The site on this target, a DUF3168 domain-containing protein from unclassified Gemmatimonadota, posed a problem of mixed chemistry. Its strands presented greasy and aromatic side chains among charged ones, so a binder had to cover nonpolar surface without leaving nearby charges stranded.

Target sequence: MFTVWSRKDVSHFSGVLPTAVDSVWRIVPIAFQSLHFPGAPSVYPDERVYLTPYLKIEQRLYEGEPNSLYLNCGFTSVGEPAADVYRVTFAMIARLLPHSAGGTEVDIVVDGTAQNMVERQAPVRCTGTGKLETAVFQILQDSLRVHH

Starting design, a 92-residue helical minibinder: SELENIIDKKLHYINANIIFAEGDDNPDIRKLAAKLRKKYEKTKALFSAVYEDEDVEYTDEELEANLEDLLESFEKLKKDFKKFRKEVKALQ

Computed backbone of the complex, before any changes:
């Protein structure tokens, strides 16, 4: 059975895992830890939501890679990706929903802001490019596949 | 500060609920999310002015007024968030 992973709208991605919600729920924090997000996520078990602390990117999210590979914050007036120039703060959000086949729908969102620290403009909204969201989903898939 | 952390955590949770509703298949839920988004952004801007805009020197009177505006907007946002959750639940 194919696990479908797709962009649901501009701000999040979703896919279906064939595994029960409770099993997926237990491993979501491990996926965040694998991506080196600092701090413990806030946990909302009745809504099946995990919410990471906001991460302020001082220079780069990952060494050797531009922030714009992971975050879409638009462009500066001279056409540079704002994620590579502005100060970026973002969080990851995961929501799990039961799926009709006894599986789990996993919704993953990256949300953030970028602010020009030189000219002190209002922050602009950032969304994920899908690479972080996909990395979380792939870790969930890999973890669950190993246990079966 | 403790007050900053309490407001920040609640704003973060409200934002998450807005984001998921913005992506809902039901257009009525998306409309509710858009309305709450506007109110959230107002409160978030006030939060940033009080706690995150470290380069601006405010007088004590200005900072106190900004904090009062933030707290007023935050209380109103919390009430609107409770209403939003009830309305979304009713549409599901």
């Amino acid at each position: 059975m194919f696990t479908v992973w797709s962009r649901k709208d501009v701000s999040h991605f979703s896919g279906v895992l064939p595994t029960a919600v409770d099993s997926v729920w237990r491993i979501v924090p491990i996926a965040f830890q694998s991506l080196h997000f600092p701090g413990a996520p806030s946990v909302y078990p009745d809504e099946r939501v995990y919410l990471t602390p906001y991460l302020k990117i001082e220079q780069r999210l990952y060494e050797g890679e531009p922030n714009s590979l992971y975050l879409n914050c638009g462009f500066t007036s001279v056409g540079e990706p704002a994620a590579d120039v502005y100060r970026v703060t973002f969080a990851m959000i995961a929501r799990l929903l039961p799926h009709s086949a006894g599986g789990t729908e996993v919704d993953i969102v990256v949300d953030g802001t970028a602010q020009n620290m030189v000219e002190r403009q209002a922050p602009v909204r950032c969304t994920g490019t899908g690479k972080l969201e996909t990395a979380v989903f792939q870790i969930l898939q890999d973890s669950l596949r190993v246990h079966h | 500060s403790e007050l900053e952390n309490i407001i920040d955590k609640k704003l973060h949770y409200i934002n998450a609920n807005i984001i998921f509703a913005e992506g809902d298949d039901n257009p009525d839920i998306r409309k509710l999310a858009a309305k709450l988004r506007k109110k959230y952004e107002k409160t978030k801007a006030l939060f940033s002015a009080v706690y995150e805009d470290e380069d601006v020197e405010y007088t004590d009177e200005e900072l106190e007024a900004n904090l009062e505006d933030l707290l007023e907007s935050f209380e109103k946002l919390k009430k609107d968030f409770k209403k939003f959750r009830k309305e979304v639940k009713a549409l599901q």

All structures and outcomes described here came from computation and were not measured by experiment.

The binder's first helix lay across target L51, I93 and V109, with target E47, R95, D107, D111 and R125 nearby. Each mutant was made from the best design so far and compared with it. Mutations always refer to the binder.

## Mutant 1: I19T/R37E/D55E

Binder I19 rested against target V109 and D111, R37 sat near the like-charged target R125, and loop residue D55 formed a salt bridge with target R120. The model indicated impaired binding for the triple mutant. The binder shifted, and although E37 paired with R125, T19 kept only V109 and E55 touched R120 without a salt bridge. Those losses may have outweighed the new charge pair, but no single mutation could be blamed.

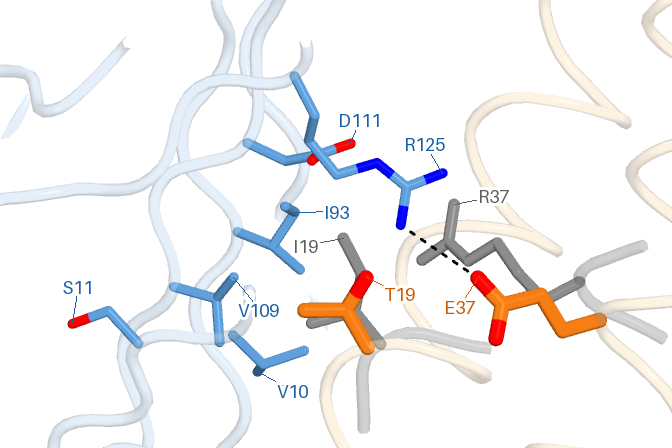
I19T and R37E near target V109, D111 and R125, with old side chains gray, new ones orange and target residues blue. Only one of the repeated predictions is pictured each time, with dashes for its possible hydrogen bonds; only those that persist from model to model count as bonds in the text.

## Mutant 2: K9R/F20K/D25E

In the first helix, K9 grazed target S42 and Y44, while F20 lay against target I93, R95 and D107. Loop residue D25 had no lasting partner. Predicted binding was much weaker, and the binder could not be placed reliably. A lysine between greasy I93 and positive R95 was a plausible cause, though it was not tested alone.

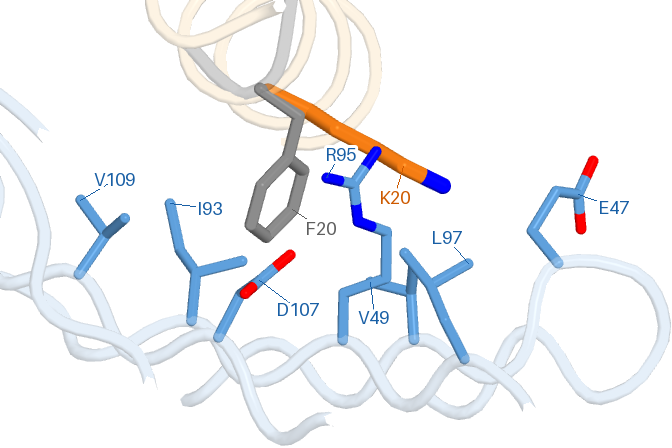
F20K, laid onto the earlier design's pose, near target I93, R95 and D107.

## Mutant 3: K44Y

Binder K44, in the second helix, made no consistent contact with the target. The modelled interaction was essentially unaffected by tyrosine there. The new ring found no partner either, and a salt bridge elsewhere, from binder D53 to target R120, disappeared at no evident cost.

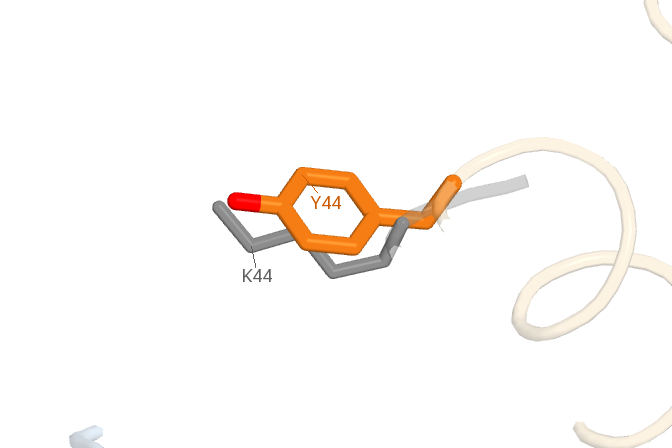
K44Y, with no target residue close enough to draw.

## Mutant 4: F20L/E22R/D25S

Binder F20 touched target I93, R95 and D107, E22 paired with target R125, and D25 was unengaged. The computed effect on binding was neutral. In a shifted pose, L20 kept I93 and R95, and binder I19 also reached I93. R22 gave up the salt bridge and only brushed target W5, R7, D9 and V10, S25 remained free, and binder D53 lost target R120. Gains and losses may have cancelled.

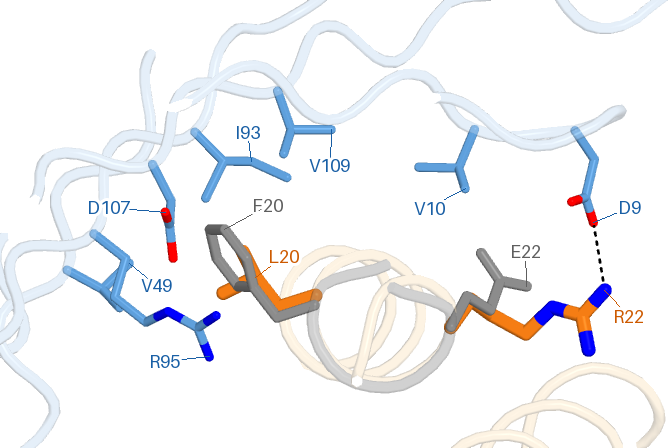
F20L and E22R near target D9, V10, I93 and R95.

## Mutant 5: F20I/R37M/R85Q

Alongside F20, on target I93 and R95, this mutant changed R37, near target R125, and R85, which reached from the third helix to form a salt bridge with target E47. It was predicted to bind less strongly. I20 retained I93 and R95, M37 hardly met R125, and Q85 lost E47. The missing salt bridge or isoleucine's branched shape could have been responsible.

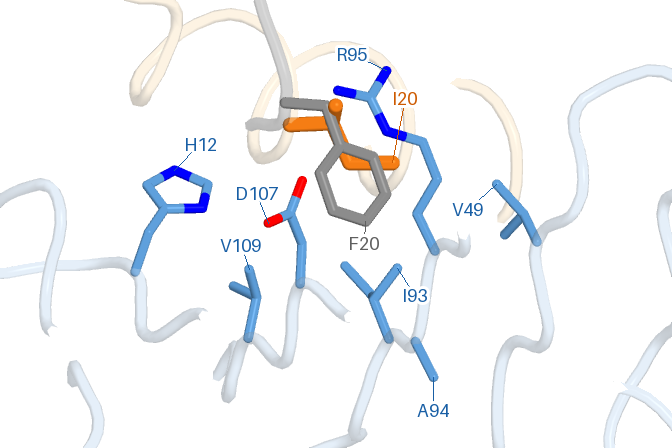
F20I among target V49, I93, R95 and V109.

## Mutant 6: I14M

Binder I14 belonged to the first helix but did not engage the target. Introducing methionine left the predicted affinity about the same. M14 also stayed out of the interface, and the salt bridge from binder D55 to target R120 lapsed, suggesting that this loop contact contributed little.

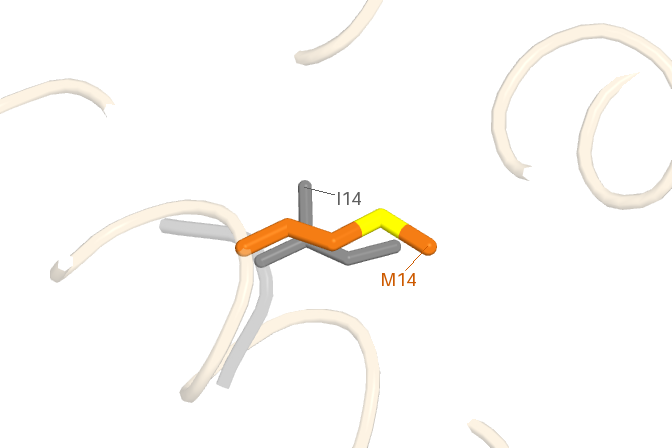
I14M, with no target residue within drawing range.

## Mutant 7: L46K

Binder L46, in the second helix, had no regular target partner. The model gave roughly unaltered binding for L46K. The lysine made no contact, which probably explained the tolerance, and a new hydrogen bond from binder N15 to target Y54 brought no clear benefit.

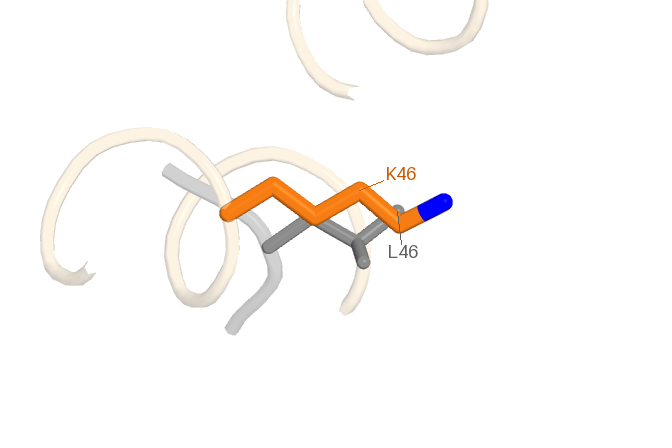
L46K, with no target residue near enough to show.

## Mutant 8: Y13H

Binder Y13, in the first helix, leaned on target Y44 and hydrogen-bonded to target E47. Histidine was predicted to make binding much tighter. H13 kept both interactions and also nestled against E47, while binder N17 gained a hydrogen bond to that glutamate and binder R85 pressed against it. The smaller polar ring probably let these side chains gather around E47. This became the best design so far.

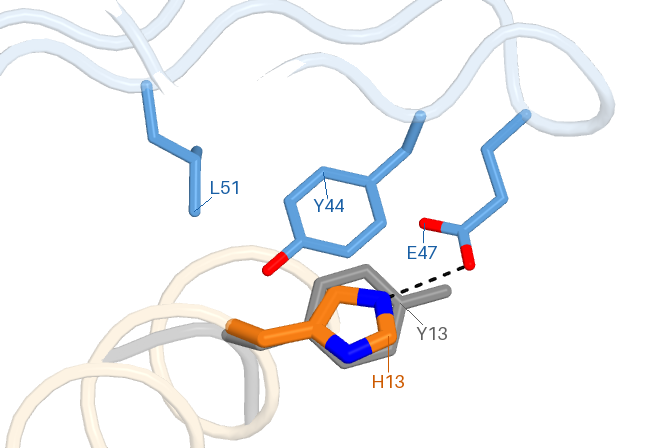
Y13H beside target Y44, E47 and L51.

## Mutant 9: F20L

In the Y13H design, F20 contacted target I93, R95 and V109. The modelled interaction benefited from leucine, this time introduced alone. L20 held I93 and R95, and binder I19 gained I93. Binder D25 paired with target R7, although binder R30 also approached that like charge, binder H12 lost I93, and R85 lost its salt bridge to target E47. The smaller nonpolar side chain may have let the helix settle better against the strands. F20L was carried forward with Y13H.

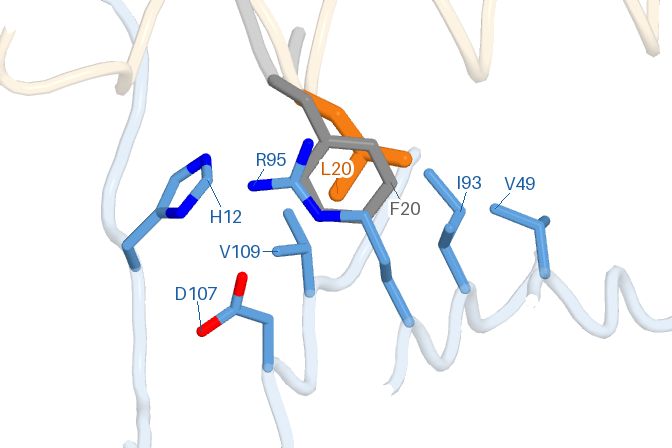
F20L among target V49, I93, R95 and V109.

## Mutant 10: N17Y

Binder N17, one helical turn from H13, hydrogen-bonded to target E47. Tyrosine was computed to be neutral for binding. Y17 kept that bond and spread over target Y44, E47 and V49, while binder L20 reached V49 and R85 regained its salt bridge. However, H13 lost its hold on E47 and R85 no longer lay against it, so the ring seemed to trade one set of contacts for another.

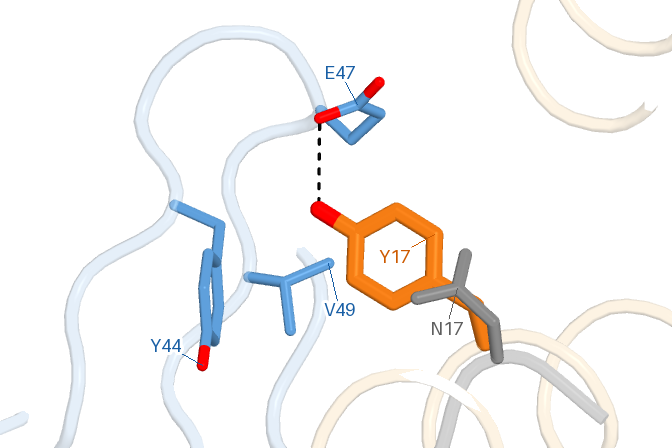
N17Y beside target Y44, E47 and V49.

## Mutant 11: L20Y

Binder L20 sat against target I93 and R95. With tyrosine there, the binder was expected to bind far less strongly. Yet Y20 touched target I93, R95, D107 and V109 and made hydrogen bonds to the target backbone, and binder R85 paired with target E47. Binder I19 lost I93, hinting that the longer ring crowded the site. Burying its hydroxyl may also have been costly.

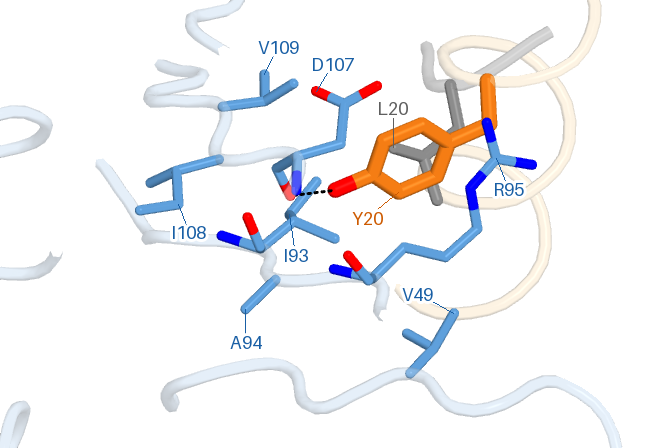
L20Y among target I93, R95, D107 and V109.

## Mutant 12: K44Y

Binder K44 still lay outside the interface in the Y13H/F20L design. Introducing tyrosine kept the predicted affinity about level. It again touched nothing on the target, and binder D25 lost its salt bridge to target R7 without apparent penalty.

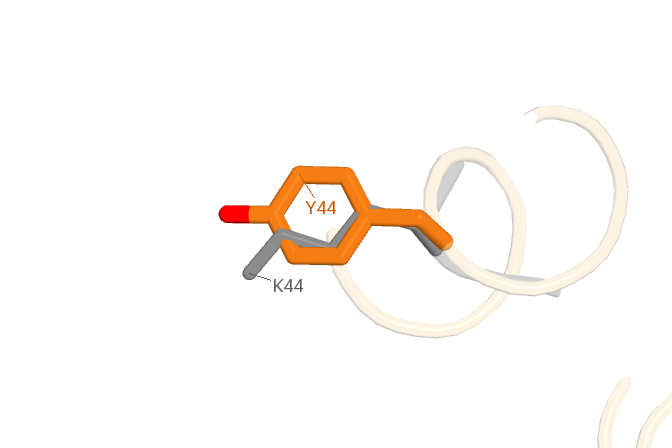
K44Y, again with no target residue close enough to draw.

## Mutant 13: R85K

Binder R85 rested against target E47 without a salt bridge. The model showed little change in binding with lysine. K85 kept the contact and added a salt bridge, perhaps worth little because exposed charges are already well satisfied by water.

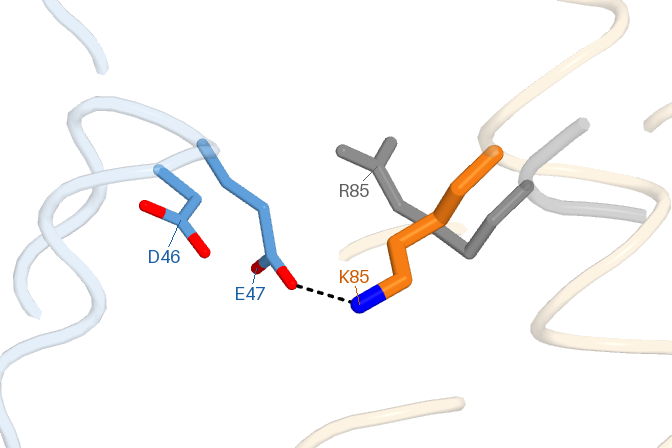
R85K near target D46 and E47.

## Mutant 14: H12I

Binder H12, in the first helix, lay against target L51 and Y54 and hydrogen-bonded to Y54 and the backbone of target T52. Isoleucine was predicted to loosen binding. I12 kept only L51, while binder A16 lost L51 and D25 lost target R7. New contacts from binder L20, D24 and R85 to target V49, R95 and E47, respectively, did not compensate. Losing all contact with Y54 was one possible reason.

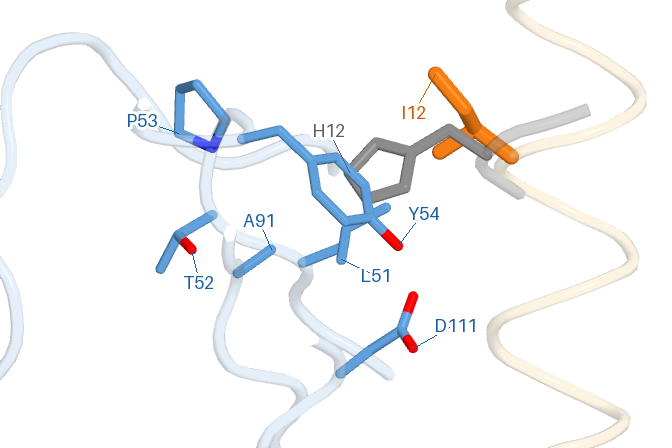
H12I near target L51, T52 and Y54.

## Mutant 15: H12E/K44Y/R85K

Here the old residues were H12, on target L51, T52 and Y54, the unengaged K44, and R85, on target E47. The modelled interaction benefited, and this became the best design so far. E12 lay against Y54 without histidine's hydrogen bonds, binder Y44 stayed free, and K85 formed a salt bridge with E47. Binder N17 settled against E47, L20 reached target V49 and D24 paired with target R95. Meanwhile H13 eased away from E47, A16 lost L51 and E22 lost target R125.

K44Y and R85K had each been neutral, which pointed toward H12E, but a joint effect remained possible. Unlike isoleucine, glutamate preserved contact with Y54, though the contacts did not fully explain the gain.

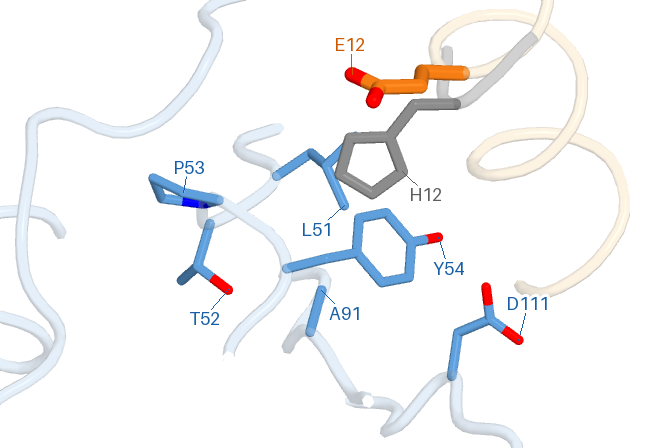
H12E near target L51, T52 and Y54.

## Mutant 16: L20W

Binder L20 now touched target V49, I93 and R95. Introducing tryptophan sharply lowered the predicted affinity. W20 left V49 and spread over target I93, A94, R95, D107 and V109. Binder E12, N15 and E22 gained contacts, but N17 and K85 no longer lay against target E47, and D24 lost R95. As with tyrosine, excess bulk probably disturbed how the helix was seated.

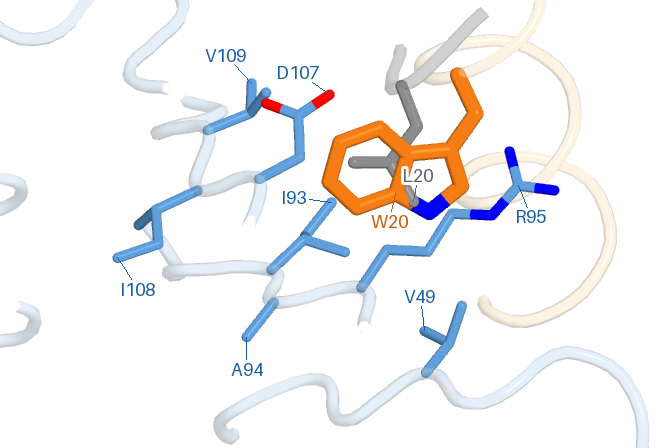
L20W among target I93, R95, D107 and V109.

## The resulting design

The best design overall was mutant 15, carrying H12E/Y13H/F20L/K44Y/R85K. It was predicted to bind far better than the starting design, with a confidently modelled interface.

Final sequence: SELENIIDKKLEHINANIILAEGDDNPDIRKLAAKLRKKYEKTYALFSAVYEDEDVEYTDEELEANLEDLLESFEKLKKDFKKFKKEVKALQ

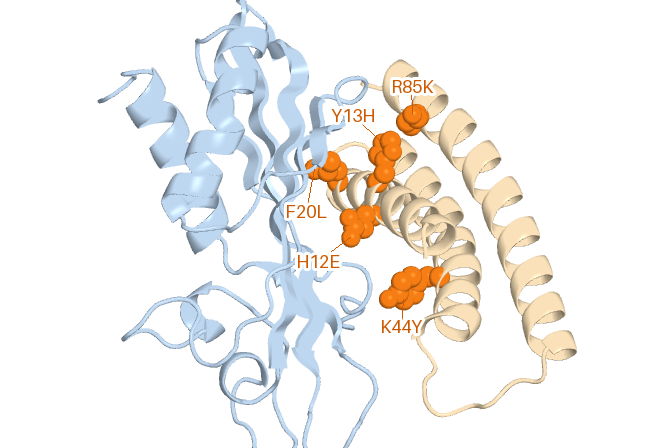
The final complex, with the target pale blue, the binder pale orange and side chains that differ from the start as orange spheres.

The predictions favored a helix with compact nonpolar side chains at its center. Binder A16, I19 and L20 covered target I93, with I19 extending to V109 and L20 to V49. Leucine suited position 20 best, whereas tyrosine and tryptophan fared much worse despite touching more of the target. Lysine and isoleucine there appeared only in poorer combinations.

Around this core, the predictions favored polar partners. Histidine at binder position 13, against target Y44 and E47, gave the largest single gain, with N17 and a positive residue at 85 also attending E47. Binder N15 hydrogen-bonded to target D111, and D24 paired with target R95. Position 12 did better with histidine or, in combination, glutamate against target Y54 than with isoleucine.

Changes at binder positions 14, 44 and 46 offered little alone, as did individual peripheral salt bridges. The main things to avoid, by these predictions, were oversized rings at position 20 and the loss of polar side chains facing target Y54 and E47.